User: The target is an acyltransferase from Leptospira.

Target sequence: MGRLYLYGADGEIRIGNDCSINTNVVVGGSGGLISIGNDVLIGPNVVLRTADHGTELGELMRKQRHKRGTIIIEDDVWIASNVVVTKDVKISVGSVIAAGAVVTRDTEPYSVNAGIPAKKIGMRRK

Starting nanobody, numbered sequentially along the chain: EVQLVESGGGLVQAGGSLRLSCAASGFTDDDPSVYWYRQAPGKEREWVAAILDDGETNYADSVKGRFTISRDNSKNTVYLQMNSLKPEDTAVYYCNVAEYGSKKQFGEYWGQGTQVTVSS

Modelled complex:
């Protein structure tokens, strides 16, 4: 049975229908929005992070406010095990994210993505 | 029952070659997408190469030009030809299949791995 760990405060998570979320999925950060569409499969040990520390010059990073953001996972997305998704990423409809990938940029619809950082390595076969 | 079996690992001197095999059975697709990963001691498992269900291949930058992934006449076996091996290629190599099933179940499968050791 899967386990979902929620961290942070004042964030919002929306999950559509017919999703499967596996064990040790970590969702959130301090605030932000995570929107998960329909028919999404999320493998174990996936991290969805909606926040970073600020990096503005003139102030220590540990004292800067966290920068909040959004993660959008559209319908029919498959995220394999041990994937990390950073803030302000849209994983477009039908995307596949291969195991262990770190997704730092939006994906193309129906693309297959792998690596650190994730890159498009092909398309789903229709 | 879905099964993945890696073989072909071993000890080789730097500059040498090895050919790894991933034998896959029990899948519903004849040509599932197959991914190779490796894990060095104390490090995270990292993606190395892929051959997708349409035959398209792709590689991590660290191995591009040295490694070649292919599928033989038996579409249930995928190979990773590793040339110009370096000590930093030392790792346990795993094959992985992610199958898009009609059952809305997560179909991620891994083999047990095969050790590759590259000596200087």
């Amino acid at each position: 049975m899967g386990r979902l760990y929620l961290y942070g405060a004042d964030g919002e998570i929306r999950i559509g229908n017919d999703c499967s979320i596996n064990t040790n999925v970590v969702v959130g950060g301090s605030g932000g929005l995570i929107s998960i569409g329909n028919d999404v499969l999320i493998g174990p040990n996936v991290v969805l992070r909606t926040a970073d520390h600020g990096t503005e010059l003139g102030e220590l990073m540990r004292k800067q406010r966290h920068k909040r953001g959004t993660i959008i996972i559209e319908d029919d997305v498959w995220i394999a095990s041990n994937v990390v998704v950073t803030k302000d990423v849209k994983i477009s409809v039908g995307s596949v994210i291969a195991a262990g990938a770190v997704v730092t940029r939006d994906t193309e619809p129906y693309s297959v993505n792998a690596g650190i950082p994730a890159k498009k390595i092909g398309m789903r076969r229709k | 029952e879905v099964q993945l079996v890696e073989s072909g690992g071993g000890l080789v001197q730097a500059g040498g070659s090895l050919r790894l095999s991933c034998a896959a059975s029990g899948f519903t697709d004849d040509d599932p997408s197959v991914y190779w990963y490796r894990q060095a001691p104390g490090k995270e498992r990292e993606w190395v190469a892929a051959i997708l269900d349409d035959g398209e291949t792709n590689y991590a930058d660290s191995v591009k030009g040295r490694f070649t992934i292919s599928r033989d006449n038996s579409k249930n076996t995928v190979y990773l030809q590793m040339n110009s091996l370096k000590p930093e290629d030392t790792a346990v190599y795993y094959c992985n299949v992610a199958e898009y099933g009609s059952k809305k179940q997560f179909g991620e499968y891994w083999g047990q791995g095969t050790q590759v050791t590259v000596s200087s």

Model: Every structure and effect on binding here is computed from a structure prediction model's assessment of the interface, not measured.

User: What does A50I/E56N in the binder do in the first round?

Model: The variant is predicted to bind far worse, so the starting design remains the reference. Both residues sit in CDR2, where Ala50 grazes target Ile121 and Glu56 skims target Ile121, Gly122 and Met123. Afterward, the binder cannot be placed reliably. A branched isoleucine may crowd this target strand, though either change could be responsible.

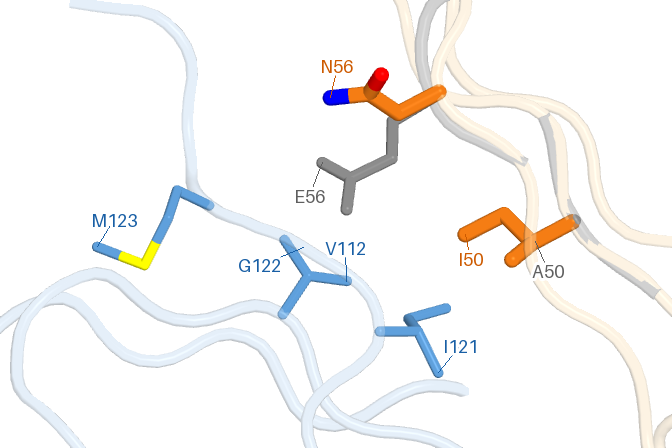
A50I/E56N is overlaid on the earlier pose near target Val112, Ile121, Gly122 and Met123, with old side chains gray, new ones orange and target residues blue. Dashes in these pictures mark polar contacts in a single prediction; the text follows the consensus of the predictions, so the two can differ.

User: What about G107Y?

Model: It is predicted to bind better and becomes the reference. In CDR3, Gly107 only brushes target Trp78, and Tyr107 has no lasting partner. Binder Ala98 also loses its contact with Trp78, and binder Phe106 leaves target Pro44. The contacts do not explain the gain; replacing a flexible glycine may help set the loop's shape.

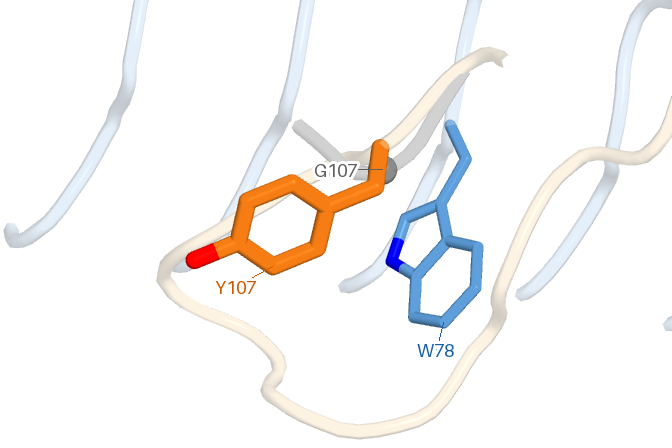
G107Y is shown beside target Trp78.

User: How does D53N/Y100F fare?

Model: This pair is predicted to bind worse and is dropped. In CDR2, Asp53 rests against target Arg125, whereas Asn53 makes a backbone hydrogen bond to it. In CDR3, Phe100 keeps the tyrosine's contact with target Trp78 and adds target Leu41, while binder Phe106 regains target Pro44. A charge and a hydroxyl are removed, but the contacts offer no clear reason for the decline.

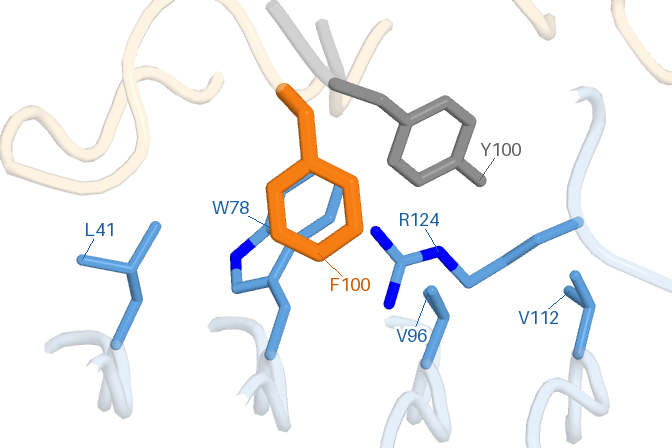
Y100F appears among target Leu41, Trp78, Val96, Val112 and Arg124.

User: And Y35K/G101P?

Model: Predicted binding is far worse, and the reference stands. Tyr35 in CDR1 lies against target Ala98, while Gly101 in CDR3 has no stable contact. The variant has no dependable pose. Lysine may put a charge on a nonpolar patch, and proline may force an awkward bend in the loop; this round cannot separate the two.

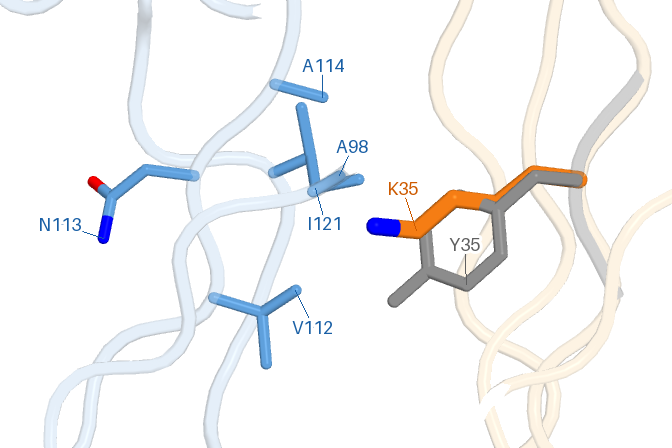
Y35K is overlaid on the earlier pose near target Ala98, Val112, Ala114 and Ile121.

User: What happens with K104A/F106Q?

Model: The design is predicted to bind far worse, so neither CDR3 change is kept. Lys104 lies against target Asp18 and forms a salt bridge with it, and Phe106 covers target Leu41 and Ala80. Neither Ala104 nor Gln106 holds a contact. Losing both attachments at once plausibly outweighs the contacts that appear between binder Ala98 and target Trp78, and between binder Tyr100 and target Arg124.

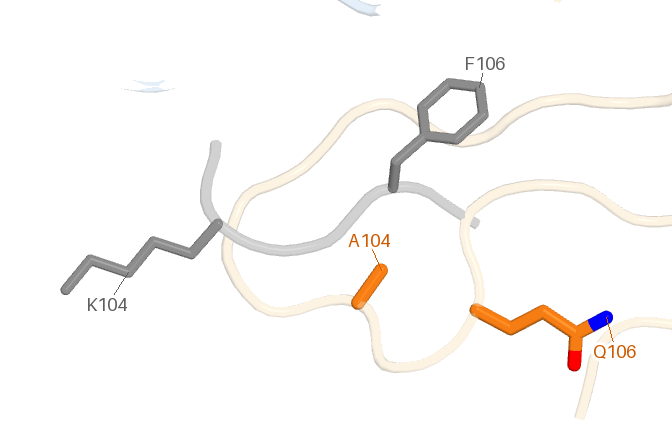
K104A/F106Q is shown with the old binder overlaid on the new pose.

User: What does Y59Q/E108D do?

Model: It is predicted to bind far worse and is set aside. Tyr59 in CDR2 makes a backbone hydrogen bond to target Lys119. Glu108 in CDR3 sits against target Ser81 and hydrogen-bonds to it, including to its backbone. No reliable pose emerges for the variant. Aspartate keeps the charge but may be too short to reach Ser81, although removing the ring at binder position 59 could also matter.

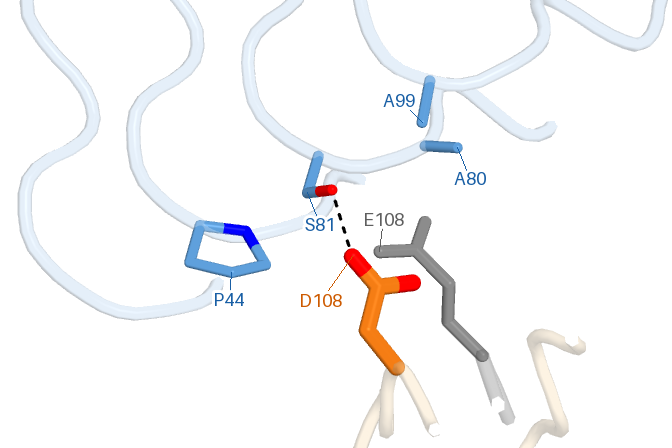
E108D is shown with target Pro44, Ala80, Ser81 and Ala99.

User: How about A98L/Y100Q?

Model: This variant is predicted to bind better, and both CDR3 changes join G107Y in the reference. Binder Ala98 has no steady partner, but Leu98 reaches target Trp78 and Ala80. Tyr100 leans on Trp78, whereas Gln100 only grazes it and target Arg124. Binder Tyr35 also gains target Val112. Leucine may fill a nonpolar space that alanine leaves open, though neither change is tested alone.

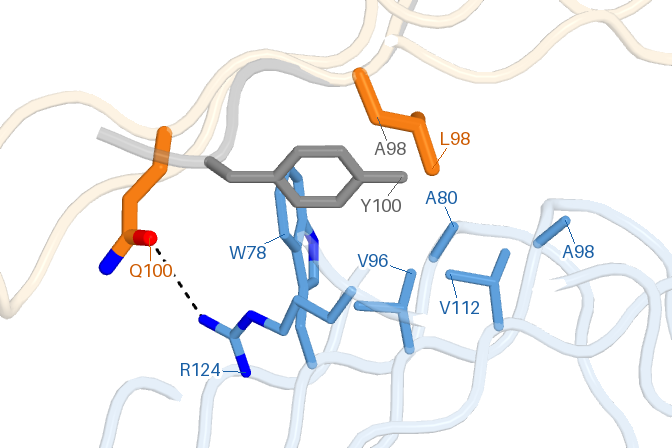
A98L/Y100Q appears with target Trp78, Ala80, Val112 and Arg124.

User: What comes of D53G/D54Q?

Model: Predicted binding is about the same, so the reference is unchanged. Here Asp53 in CDR2 has packing, a salt bridge and a backbone hydrogen bond with target Arg125; Gly53 keeps only the hydrogen bond. Binder residue 54 brushes Arg125 either way. Binder Asp31 forms a new salt bridge with that arginine, which may compensate.

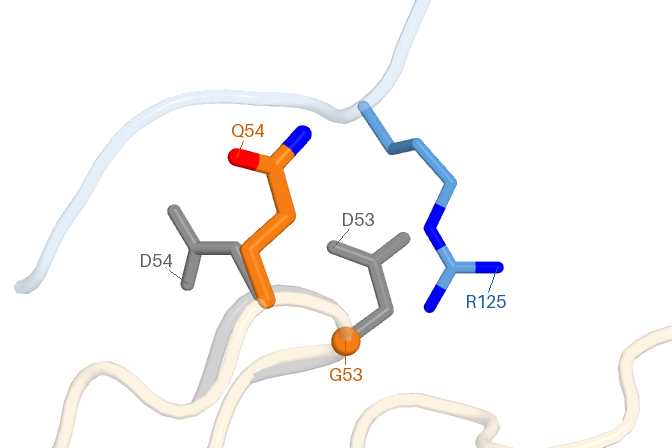
D53G/D54Q is shown beside target Arg125.

User: And Y35S/L52V?

Model: The pair is predicted to bind far worse and is discarded. Tyr35 contacts target Ala98 and Val112, and Ser35 holds neither. Leu52 in CDR2 spans target Val112, Ile121 and Gly122, but Val52 misses Val112. Binder Leu98 also loses target Ala80. Shrinking both side chains probably leaves this hydrophobic surface poorly covered.

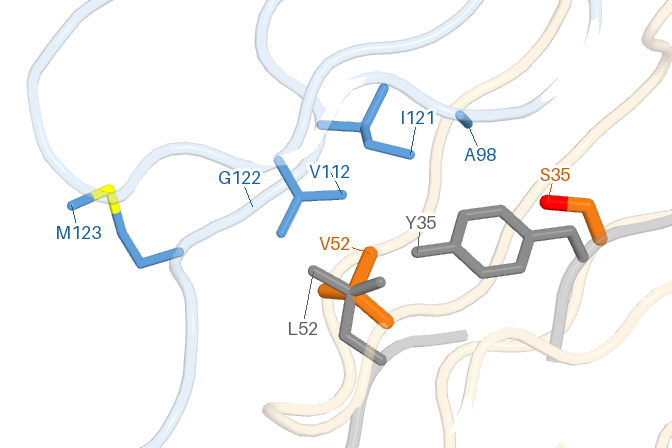
Y35S/L52V appears with target Ala98, Val112, Ile121 and Gly122.

User: What is the effect of D53Y/F106G?

Model: The result is predicted to bind better, and both changes enter the reference. Tyr53 gives up the aspartate's salt bridge and backbone hydrogen bond with target Arg125 and lies against both Arg124 and Arg125. Binder Asp29 now touches Arg125, and binder Asp31 makes a backbone hydrogen bond to it. Gly106 barely reaches target Leu41 and Trp78, which Phe106 covers in the previous reference. An aromatic ring suits arginine's long, flat-ended side chain, and glycine may let CDR3 settle differently, but the credit cannot be divided.

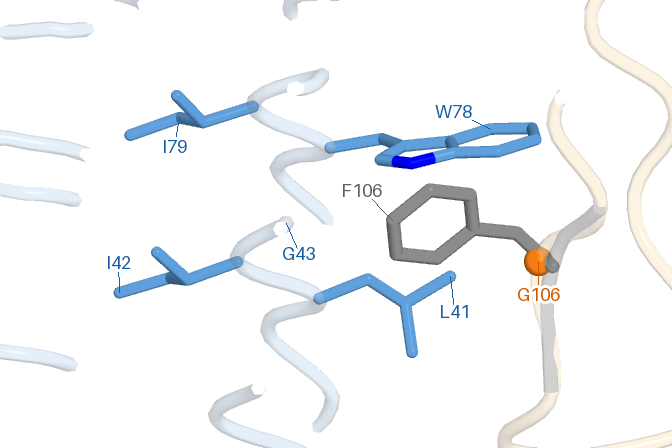
F106G is shown with target Leu41, Gly43 and Trp78.

User: How does L52Y/Q100R compare?

Model: It is predicted to bind far worse than the reference, which stays. Leu52 fits against target Val112, Ile121 and Gly122, while Gln100 now contacts target Leu41 and Trp78 and hydrogen-bonds to target Arg124. The variant's placement is uncertain. Tyrosine may be too large for the leucine's site, and binder Arg100 may be repelled by Arg124.

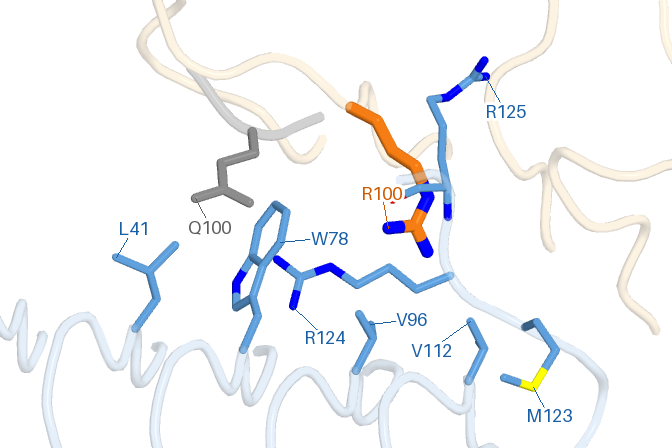
Q100R is overlaid on the earlier pose near target Leu41, Trp78, Arg124 and Arg125.

User: What about Y59F/L98N?

Model: This one is predicted to bind worse and is not kept. Phe59 preserves the backbone hydrogen bond to target Lys119. Asn98 retains the leucine's contact with target Trp78 but loses target Ala80. Elsewhere, binder Lys104 loses its packing and salt bridge with target Asp18, while binder Tyr53 gains a hydrogen bond to the backbone of target Arg124. A polar amide probably suits the Trp78 patch less than leucine does, though Y59F may contribute.

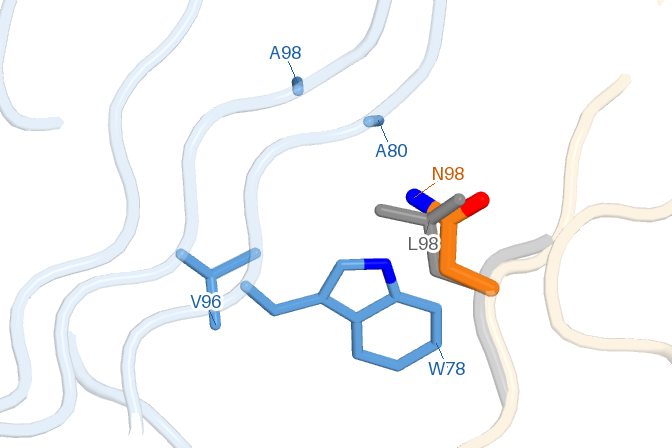
L98N appears among target Trp78, Ala80, Val96 and Ala98.

User: What does D29N/N58L bring?

Model: Binding is predicted to be far worse, so the reference holds. In CDR1, Asn29 still touches target Arg125 but lacks the aspartate's salt bridge. In CDR2, Leu58 meets target Ile121 just as Asn58 does. However, target Lys119 loses both its contact with binder Trp47 and its backbone hydrogen bond with binder Tyr59. Leucine may disturb how CDR2 lines up with that strand, although its effect is not isolated.

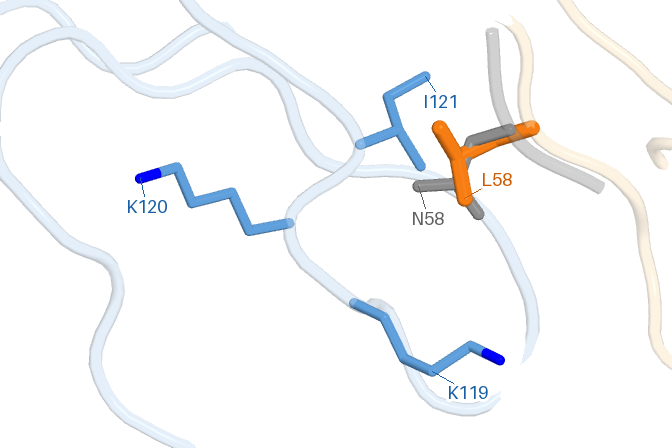
N58L is shown beside target Lys119, Lys120 and Ile121.

User: And Q100L/K104H?

Model: The variant is predicted to bind about equally well and is not adopted. Leu100 keeps target Trp78 but loses the glutamine's contact with target Leu41 and hydrogen bond to target Arg124. His104 stays against target Asp18 without the lysine's salt bridge. Those polar bonds appear dispensable when some packing remains.

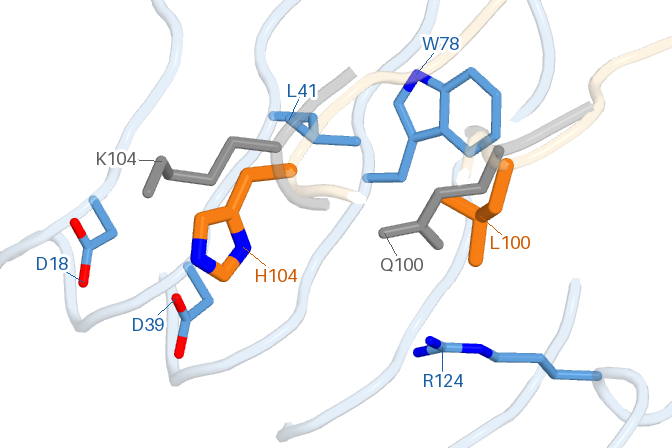
Q100L/K104H appears with target Asp18, Leu41, Trp78 and Arg124.

User: What does D29G do by itself?

Model: It leaves predicted binding about level, and the reference keeps Asp29. The aspartate's packing and salt bridge with target Arg125 both vanish, and Gly29 finds no steady partner. That bridge therefore seems to add little, which points toward N58L as the likelier problem in D29N/N58L.

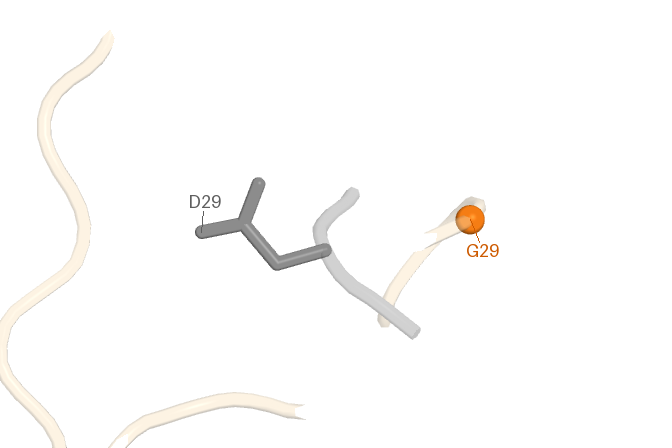
D29G is shown with the old binder overlaid on the new pose.

User: How does A50M/N58I turn out?

Model: It is predicted to bind far worse and is dropped. Ala50 lightly touches target Ile121, and Asn58 rests against it; with the replacements, no trustworthy pose is found. This echoes the earlier rounds that enlarge binder residue 50 or make residue 58 hydrophobic. Room around Ile121 may be limited, though all this evidence comes from paired changes.

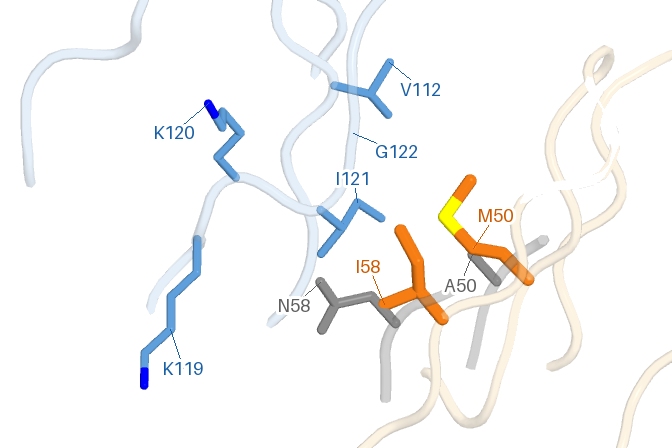
A50M/N58I appears with target Val112, Lys119, Ile121 and Gly122.

User: What about P32A?

Model: Predicted binding is essentially unchanged, so Pro32 stays. Proline and alanine at this CDR1 position both just brush target Arg125. Binder Asp31 loses its backbone hydrogen bond to that arginine, suggesting that neither this bond nor the proline's rigidity is essential.

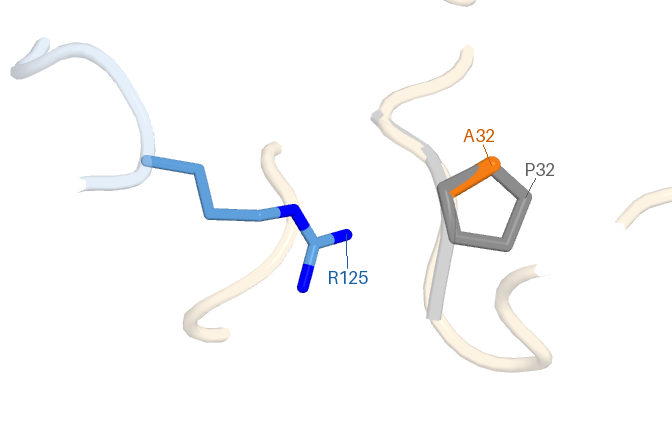
P32A is shown beside target Arg125.

User: And Y53W?

Model: It is predicted to bind about as well as the reference, which keeps Tyr53. Trp53 lies against target Arg124 and Arg125 as tyrosine does, and adds a hydrogen bond to the backbone of target Met123. Either ring seems to serve, with no evident benefit from the extra bond.

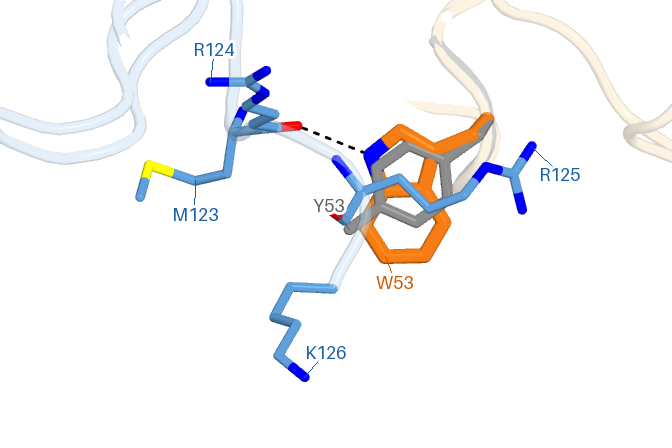
Y53W appears with target Met123, Arg124, Arg125 and Lys126.

User: Which design is best overall?

Model: The reference carrying D53Y/A98L/Y100Q/F106G/G107Y is predicted to bind far better than the start, and its interface is modelled with confidence.

Its sequence is: EVQLVESGGGLVQAGGSLRLSCAASGFTDDDPSVYWYRQAPGKEREWVAAILYDGETNYADSVKGRFTISRDNSKNTVYLQMNSLKPEDTAVYYCNVLEQGSKKQGYEYWGQGTQVTVSS

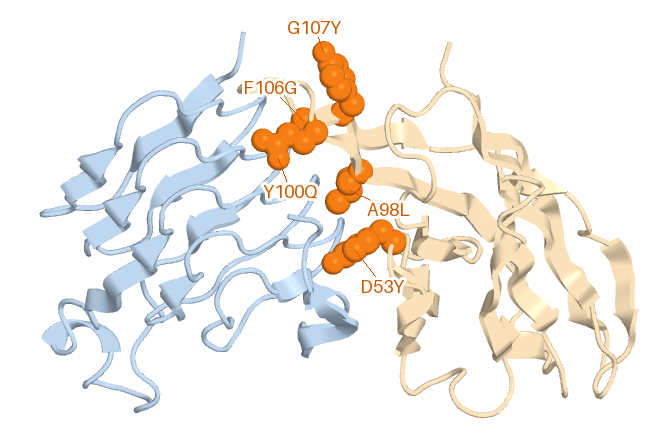
The whole final complex shows the target in pale blue and the binder in pale orange, with side chains that differ from the start as orange spheres.

User: What does this target want from a binder?

Model: The predictions favor closely fitted nonpolar packing. Binder Tyr35, Trp47 and Leu52 cover the target surface around Ala98, Val112, Ala114 and Ile121. Framework Tyr37 and Trp110 meet target Ala99, though they, like Trp47, are never varied. Binder position 98 appears to suit leucine against target Trp78 and Ala80, and position 53 accepts an aromatic ring beside target Arg124 and Arg125. In CDR3, tyrosine is favored at 107, while glutamine or leucine serves at 100 and lysine or histidine at 104.

They also favor keeping binder Glu108 on target Ser81, and binder Asn58, Tyr59 and Asp61 along the target strand bearing Lys119 and Ile121. Individual salt bridges to target Arg125 and Asp18 look optional.

With the caution that the evidence comes from paired changes, the predictions argue against bulk at binder position 50, branched hydrophobic residues at 58, removing the ring at 35, resizing 52, a polar residue at 98, a positive charge at 100 and a shorter acid at 108.